User: The target is Regenerating islet-derived 3 gamma.

Target sequence: MLPSLGLPRLSWMLLSCLMLLSQVQGEDSQRSERISCPRGSIAYGSSCYVLYKVARSWMSANIACQRRHSGHLASVLSGTEGSFLASLVRNNLNTQSDVWIGLHDPTEGSEPDAGGWEWSSTAMFNYFAWERIPSTVSGLDHCGILSRTSGYLKWKNYNCNVNLPYICQFKG

Starting minibinder: SEKEYRRQVLLQARRFLLRAMRALAEGTPEAIAKFRQAATGAGFNGETNEDYYQFFAAVLRETNEAIERVDAQ

Co-folded model of the target and the binder:
């Protein structure tokens, strides 16, 4: 099983876990000039992104994103991607609102240590930028936002039924 | 505190890995596909469910070592 053994020895996973202590070692993924995105969306890395200002609940927003090819609410998988998304919001949102991303807890708090949280994209959950790590005490706060008060750089859990602007990520 | 925050996110990561391993061992086809896709997105390319299980097990070992280092500080 040489391929599987070779990869687990990479310190990439540890570096990803340590990124929350330092915001400077995130991947410096270029916005790829190799991909083309539809008008109204912005290329970053291997994906296209668009901010929708029309507010929706988390679930409705995620479904709306799925109308794009491989579309979903945006994942934040590195500090550099987080900075890109923060800039996307600042440049395109003219109201003072939090913004939906693909964070949610389908276990509704049943896993210890907030261990049920996932990306709706199904991306590996190995980068963290919580403003405050979620608690189950609120009962309905199983979806995640880019926090306006953090400059859209940190995450907070939020009531999934609130209508908010949202970011879609998709393949062009 | 930074130490406490670091420990808590490592615990959160550990729970994700344990759920991934459970799914690969006894999960539905949909759960298996989800976690295989997650590993592929992180750069791992295996052939069998056992390959993916062992990938997550190796990451879990590294995560546990990181928790030990945080606890030793």
């Amino acid at each position: 099983m040489l391929p599987s053994l070779g990869l687990p020895r990479l310190s990439w996973m540890l570096l990803s876990c340590l990124m929350l202590l330092s915001q400077v070692q995130g991947e410096d993924s270029q916005r790829s000039e190799r991909i083309s995105c539809p008008r109204g969306s912005i290329a970053y890395g291997s994906s296209c992104y668009v901010l929708y200002k029309v507010a929706r609940s988390w679930m409705s927003a995620n479904i709306a994103c799925q109308r794009r090819h491989s579309g979903h609410l945006a994942s934040v998988l590195s500090g550099t991607e987080g900075s890109f998304l923060a800039s996307l919001v600042r440049n395109n949102l003219n109201t003072q609102s939090d913004v939906w991303i693909g964070l949610h807890d389908p276990t509704e708090g049943s896993e210890p240590d907030a261990g049920g949280w996932e990306w709706s994209s199904t991306a590996m959950f190995n980068y963290f930028a919580w403003e405050r790590i979620p608690s189950t005490v609120s009962g309905l706060d199983h979806c995640g936002i880019l926090s306006r008060t953090s400059g859209y750089l940190k995450w907070k859990n939020y009531n999934c039924n609130v209508n908010l602007p949202y970011i879609c990520q998709f393949k062009g | 505190s930074e130490k406490e925050y670091r420990r808590q996110v490592l615990l959160q990561a550990r729970r994700f890995l344990l759920r991934a391993m459970r799914a690969l061992a006894e999960g539905t086809p949909e759960a298996i596909a989800k976690f295989r896709q997650a590993a592929t997105g992180a750069g791992f390319n295996g052939e069998t469910n056992e390959d993916y299980y062992q990938f997550f097990a190796a990451v879990l070992r590294e995560t546990n070592e990181a928790i030990e280092r945080v606890d030793a500080q």

Every structure and binding outcome here is computed, not measured.

Can I order the binder mutation Gln8Glu without worrying about losing binding?

Model: No, predicted binding drops. Gln8, on the binder's first helix, rests against target Ile133, and so does Glu8. Since the contact survives, the cost may come from placing a negative charge beside a hydrophobic side chain. The starting sequence remains the working design.

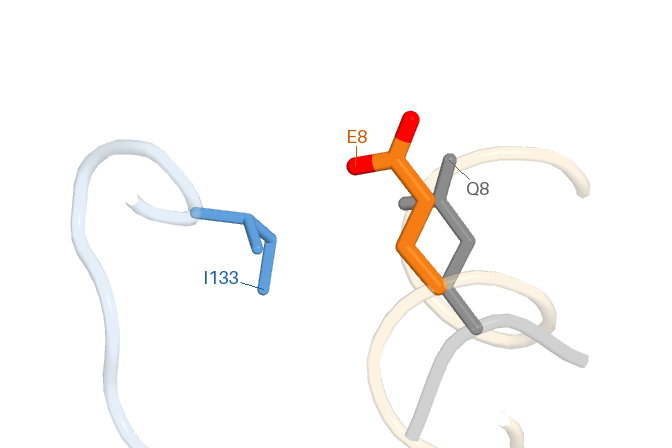
Gln8Glu beside target Ile133, with the old side chain gray, the new one orange and target residues blue. Each close-up shows one of several predicted models, with close polar atoms joined by dashes; only those that persist from model to model count as bonds in the text.

User: Is Phe16Leu tolerated without loss of affinity?

Model: No, predicted affinity falls sharply. Phe16, on the first helix, lies against target Met124 and Phe125, whereas the mutant has no reliable bound arrangement. Leucine is hydrophobic too, but probably cannot cover this patch as a broad, flat ring does.

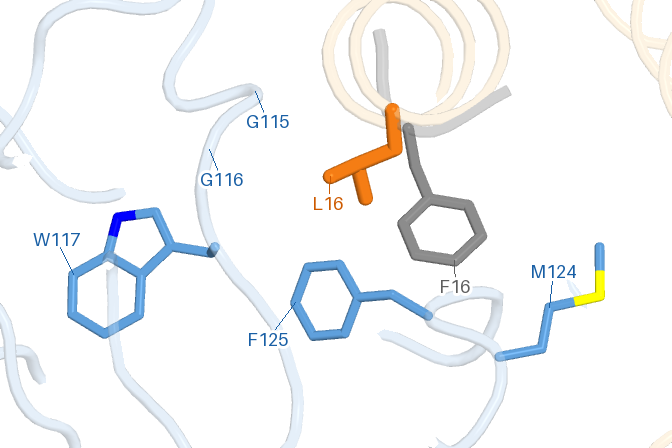
Phe16Leu overlaid on the working design's pose, near target Trp117, Met124 and Phe125.

User: Could Val9Leu weaken the interaction with the target?

Model: Yes, the predicted weakening is large. Val9, on the first helix, nestles against target Phe128 and Ile133. With leucine, the binder cannot be placed with confidence, which suggests that the longer side chain crowds a snug hydrophobic site.

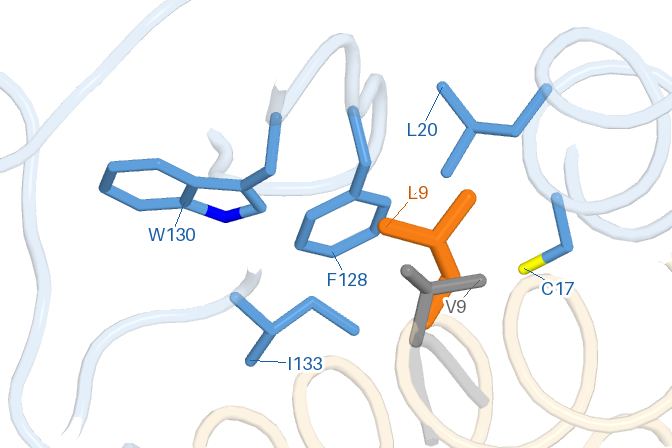
Val9Leu overlaid on the working design's pose, near target Phe128, Trp130 and Ile133.

User: Can I order Arg15Tyr and expect to keep binding?

Model: No, predicted binding drops steeply. Arg15 reaches from the first helix to form a salt bridge with target Glu111 and lean on Pro112 and Gly115. The mutant yields no dependable complex. A rigid, neutral ring likely suits this acidic loop less than a flexible, positive side chain.

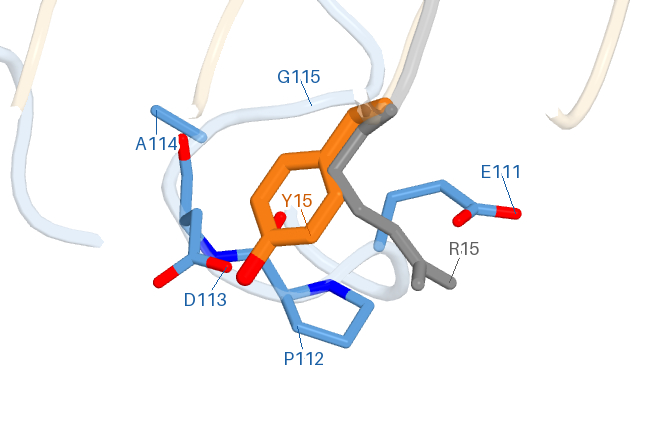
Arg15Tyr overlaid on the working design's pose, along target Glu111 to Gly115.

User: Is Phe55Leu tolerated without loss of affinity?

Model: No, the model predicts a large loss. Phe55, on the third helix, has no consistent contact with the target in the working design, yet the mutant's placement becomes uncertain. The ring may support the binder's own packing, but the contacts do not explain the result.

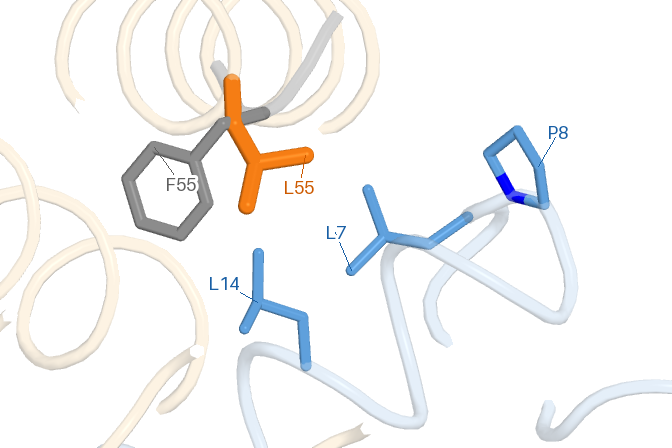
Phe55Leu with target Leu7, Pro8 and Leu14.

User: Could Arg6His weaken the interaction?

Model: Yes, it is expected to weaken it greatly. Arg6 is on the first helix but makes no lasting contact with the target. The histidine mutant has no convincing binding mode, for reasons the contacts leave open.

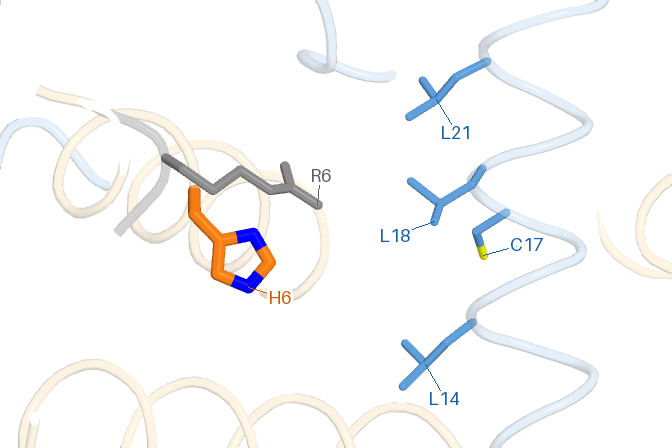
Arg6His with target Leu14, Cys17, Leu18 and Leu21.

User: Can I order Arg69Ile without worrying about binding?

Model: No, computed binding is far worse. Arg69, late in the third helix, does not regularly touch the target, and the mutant cannot be positioned reliably. Replacing a charged, helix-friendly residue with a branched hydrophobic one might unsettle the binder itself, though that is conjecture.

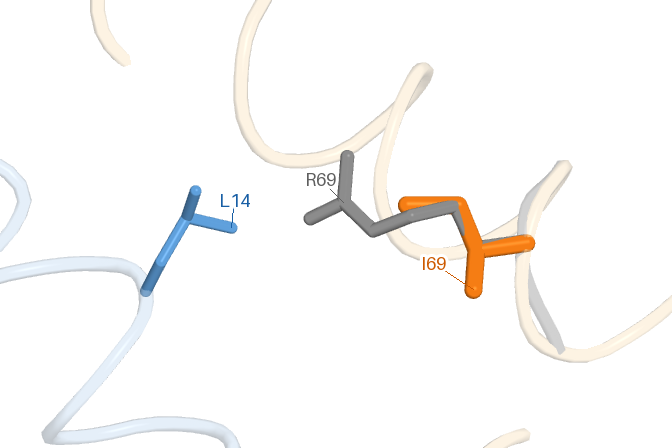
Arg69Ile overlaid on the working design's pose, with target Leu14.

User: Does affinity hold up with Ala38Val?

Model: No, predicted affinity is much lower. Ala38, on the second helix, sits against target Met124, and with valine no trustworthy complex emerges. Alanine's methyl group probably leaves room for the methionine, which a branched side chain would crowd.

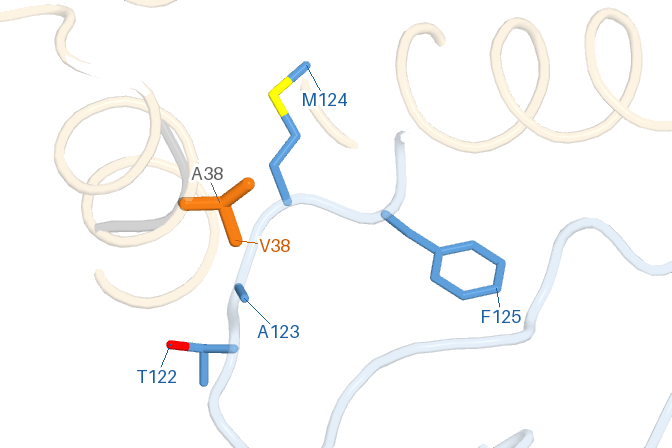
Ala38Val overlaid on the working design's pose, beside target Thr122 to Phe125.

User: Could Gln12Asp weaken the interaction?

Model: Yes, severely, according to the prediction. Gln12, on the first helix, hydrogen bonds to the target's Ala114 backbone and Trp130 side chain while fitting against Ala114, Phe125 and Phe128. The mutant has no well-defined bound position. Aspartate is shorter, charged and unable to donate a hydrogen bond, all plausible handicaps here.

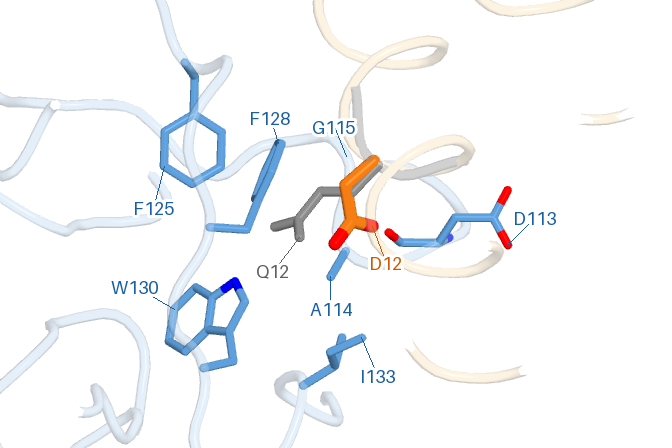
Gln12Asp overlaid on the working design's pose, among target Ala114, Phe125, Phe128 and Trp130.

User: Can I order Gln12His without losing binding?

Model: No, expect a large drop in binding. The model again fails to settle on a complex. Histidine can donate and accept hydrogen bonds, but its ring probably cannot match the way glutamine's slender amide reaches both target Ala114 and Trp130.

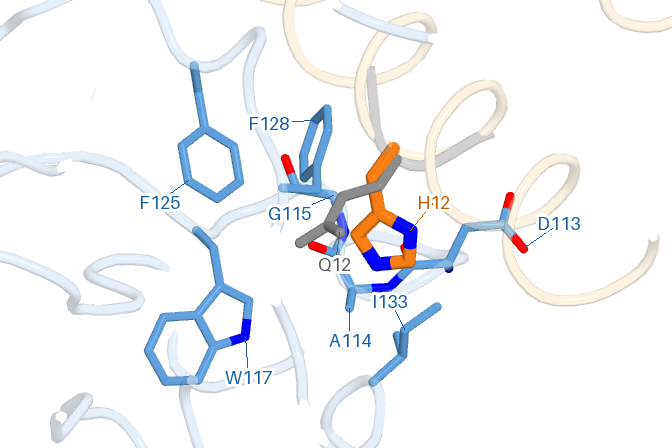
Gln12His overlaid on the working design's pose, among target Ala114, Trp117, Phe125 and Phe128.

User: Is Ala38Leu tolerated without loss of affinity?

Model: No, modelled affinity falls a long way. Alanine's contact with target Met124 gives way to an uncertain placement of the whole binder. Leucine is more comfortable in a helix than valine, so their shared result points to a lack of space.

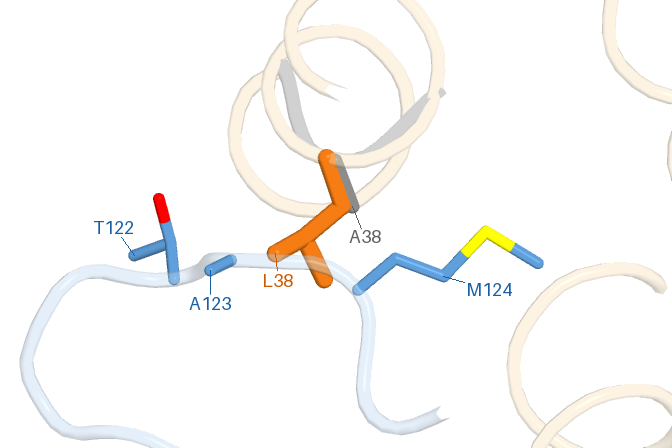
Ala38Leu overlaid on the working design's pose, beside target Thr122, Ala123 and Met124.

User: Could Ala13Lys weaken the interaction?

Model: Unlikely; it is predicted to strengthen it. Ala13, on the first helix, touches target Phe128. Lys13 keeps that contact and adds a hydrogen bond to target Asn126. The gain plausibly comes from a hydrocarbon stem that can lie against the ring while the amino tip reaches a polar partner. This mutant becomes the working design.

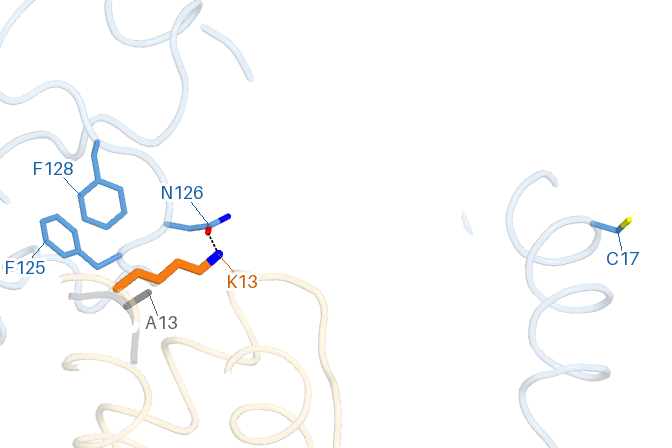
Ala13Lys near target Phe125, Asn126 and Phe128.

User: Can I order Phe16Tyr on that background without losing binding?

Model: Yes, predicted binding improves. Tyr16 keeps phenylalanine's contacts with target Met124 and Phe125. Compared with the working design, binder Arg19 also gains contact with target Gly116, and binder Phe56 with Met124. The hydroxyl shows no hydrogen bond to the target, so the benefit may come from subtly better seating. Together with the leucine result, this suggests that the site prefers an aromatic ring. The working design now carries Lys13 and Tyr16.

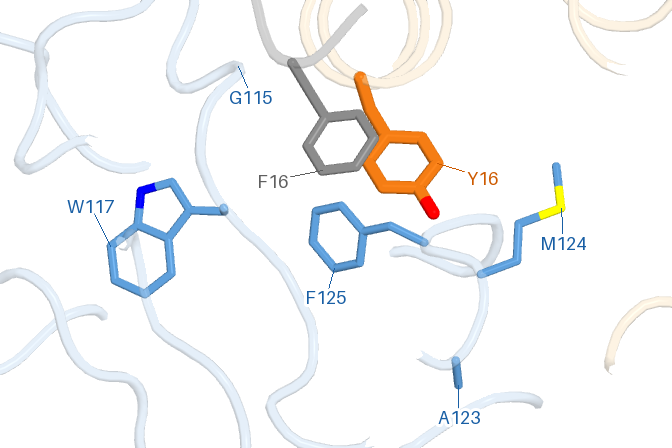
Phe16Tyr near target Gly115, Trp117, Met124 and Phe125.

User: Is Gln12Glu tolerated without loss of affinity?

Model: No, predicted affinity declines. Glu12 still fits against target Ala114, Phe125 and Phe128, and both touches and hydrogen bonds to Trp130. However, the bond to the Ala114 backbone disappears, and binder Val9 loses contact with target Ile133. Glutamate has glutamine's reach but lacks its donor group. With aspartate and histidine, this suggests that the site needs both the shape and the chemistry of glutamine, so Gln12 stays.

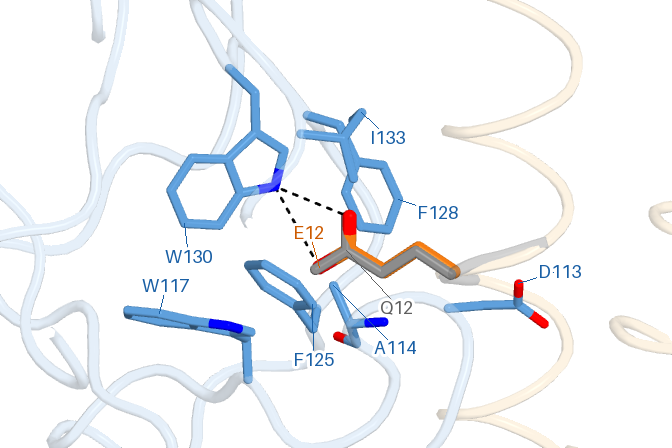
Gln12Glu among target Ala114, Phe125, Phe128, Trp130 and Ile133.

User: Could Asp51Glu weaken the interaction?

Model: Unlikely; predicted binding stays about the same. Neither residue at this third-helix position engages the target consistently, and the charge is preserved. The working design keeps Asp51.

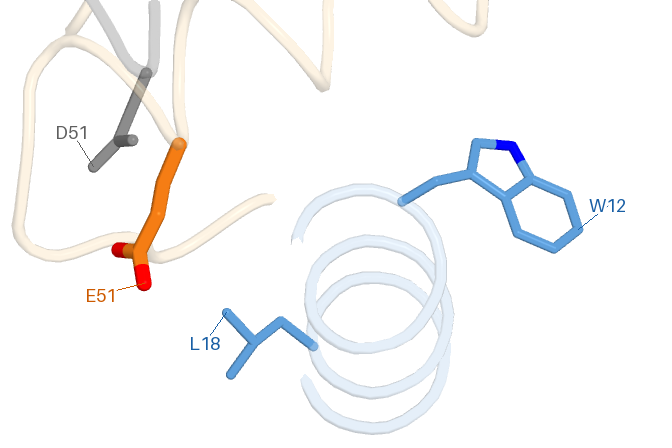
Asp51Glu with target Trp12 and Leu18.

User: Which design comes out best, and what does this target want from a binder?

Model: The best carries Ala13Lys and Phe16Tyr. It has a confidently modelled interface and is predicted to bind far better than the start.

Final sequence: SEKEYRRQVLLQKRRYLLRAMRALAEGTPEAIAKFRQAATGAGFNGETNEDYYQFFAAVLRETNEAIERVDAQ

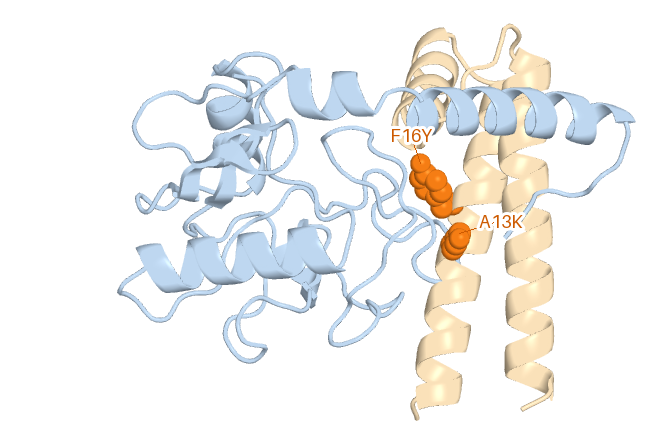
The whole final complex, with the target pale blue, the binder pale orange and the side chains changed by Ala13Lys and Phe16Tyr as orange spheres.

The predictions favor a binder whose first helix lies along the target's loops between Glu111 and Ile133. They favor glutamine at binder position 12, bridging target Ala114 and Trp130, and an aromatic ring at 16, preferably tyrosine, against Met124 and Phe125. Compact valine suits position 9, beside target Phe128 and Ile133, while lysine at 13 pairs contact with Phe128 and a hydrogen bond to Asn126.

In the final model, positive side chains meet the target's acidic ones: binder Arg15 now pairs with Asp113, Arg22 with Glu111, and Arg19 and Lys34 with Glu118. Binder Ala38, Ala42, Phe55, Phe56 and Val59 surround target Met124, and binder Tyr5 hydrogen bonds to the backbone of target Trp130. Of these positions, only 15, 38 and 55 are tested by mutation.

The predictions argue against extra bulk at binder positions 9 and 38, negative charge at 8 and 12, histidine at 12, tyrosine at 15, and leucine at 16 or 55. They also favor keeping Arg6 and Arg69, since a residue without a steady target contact is not necessarily free to change.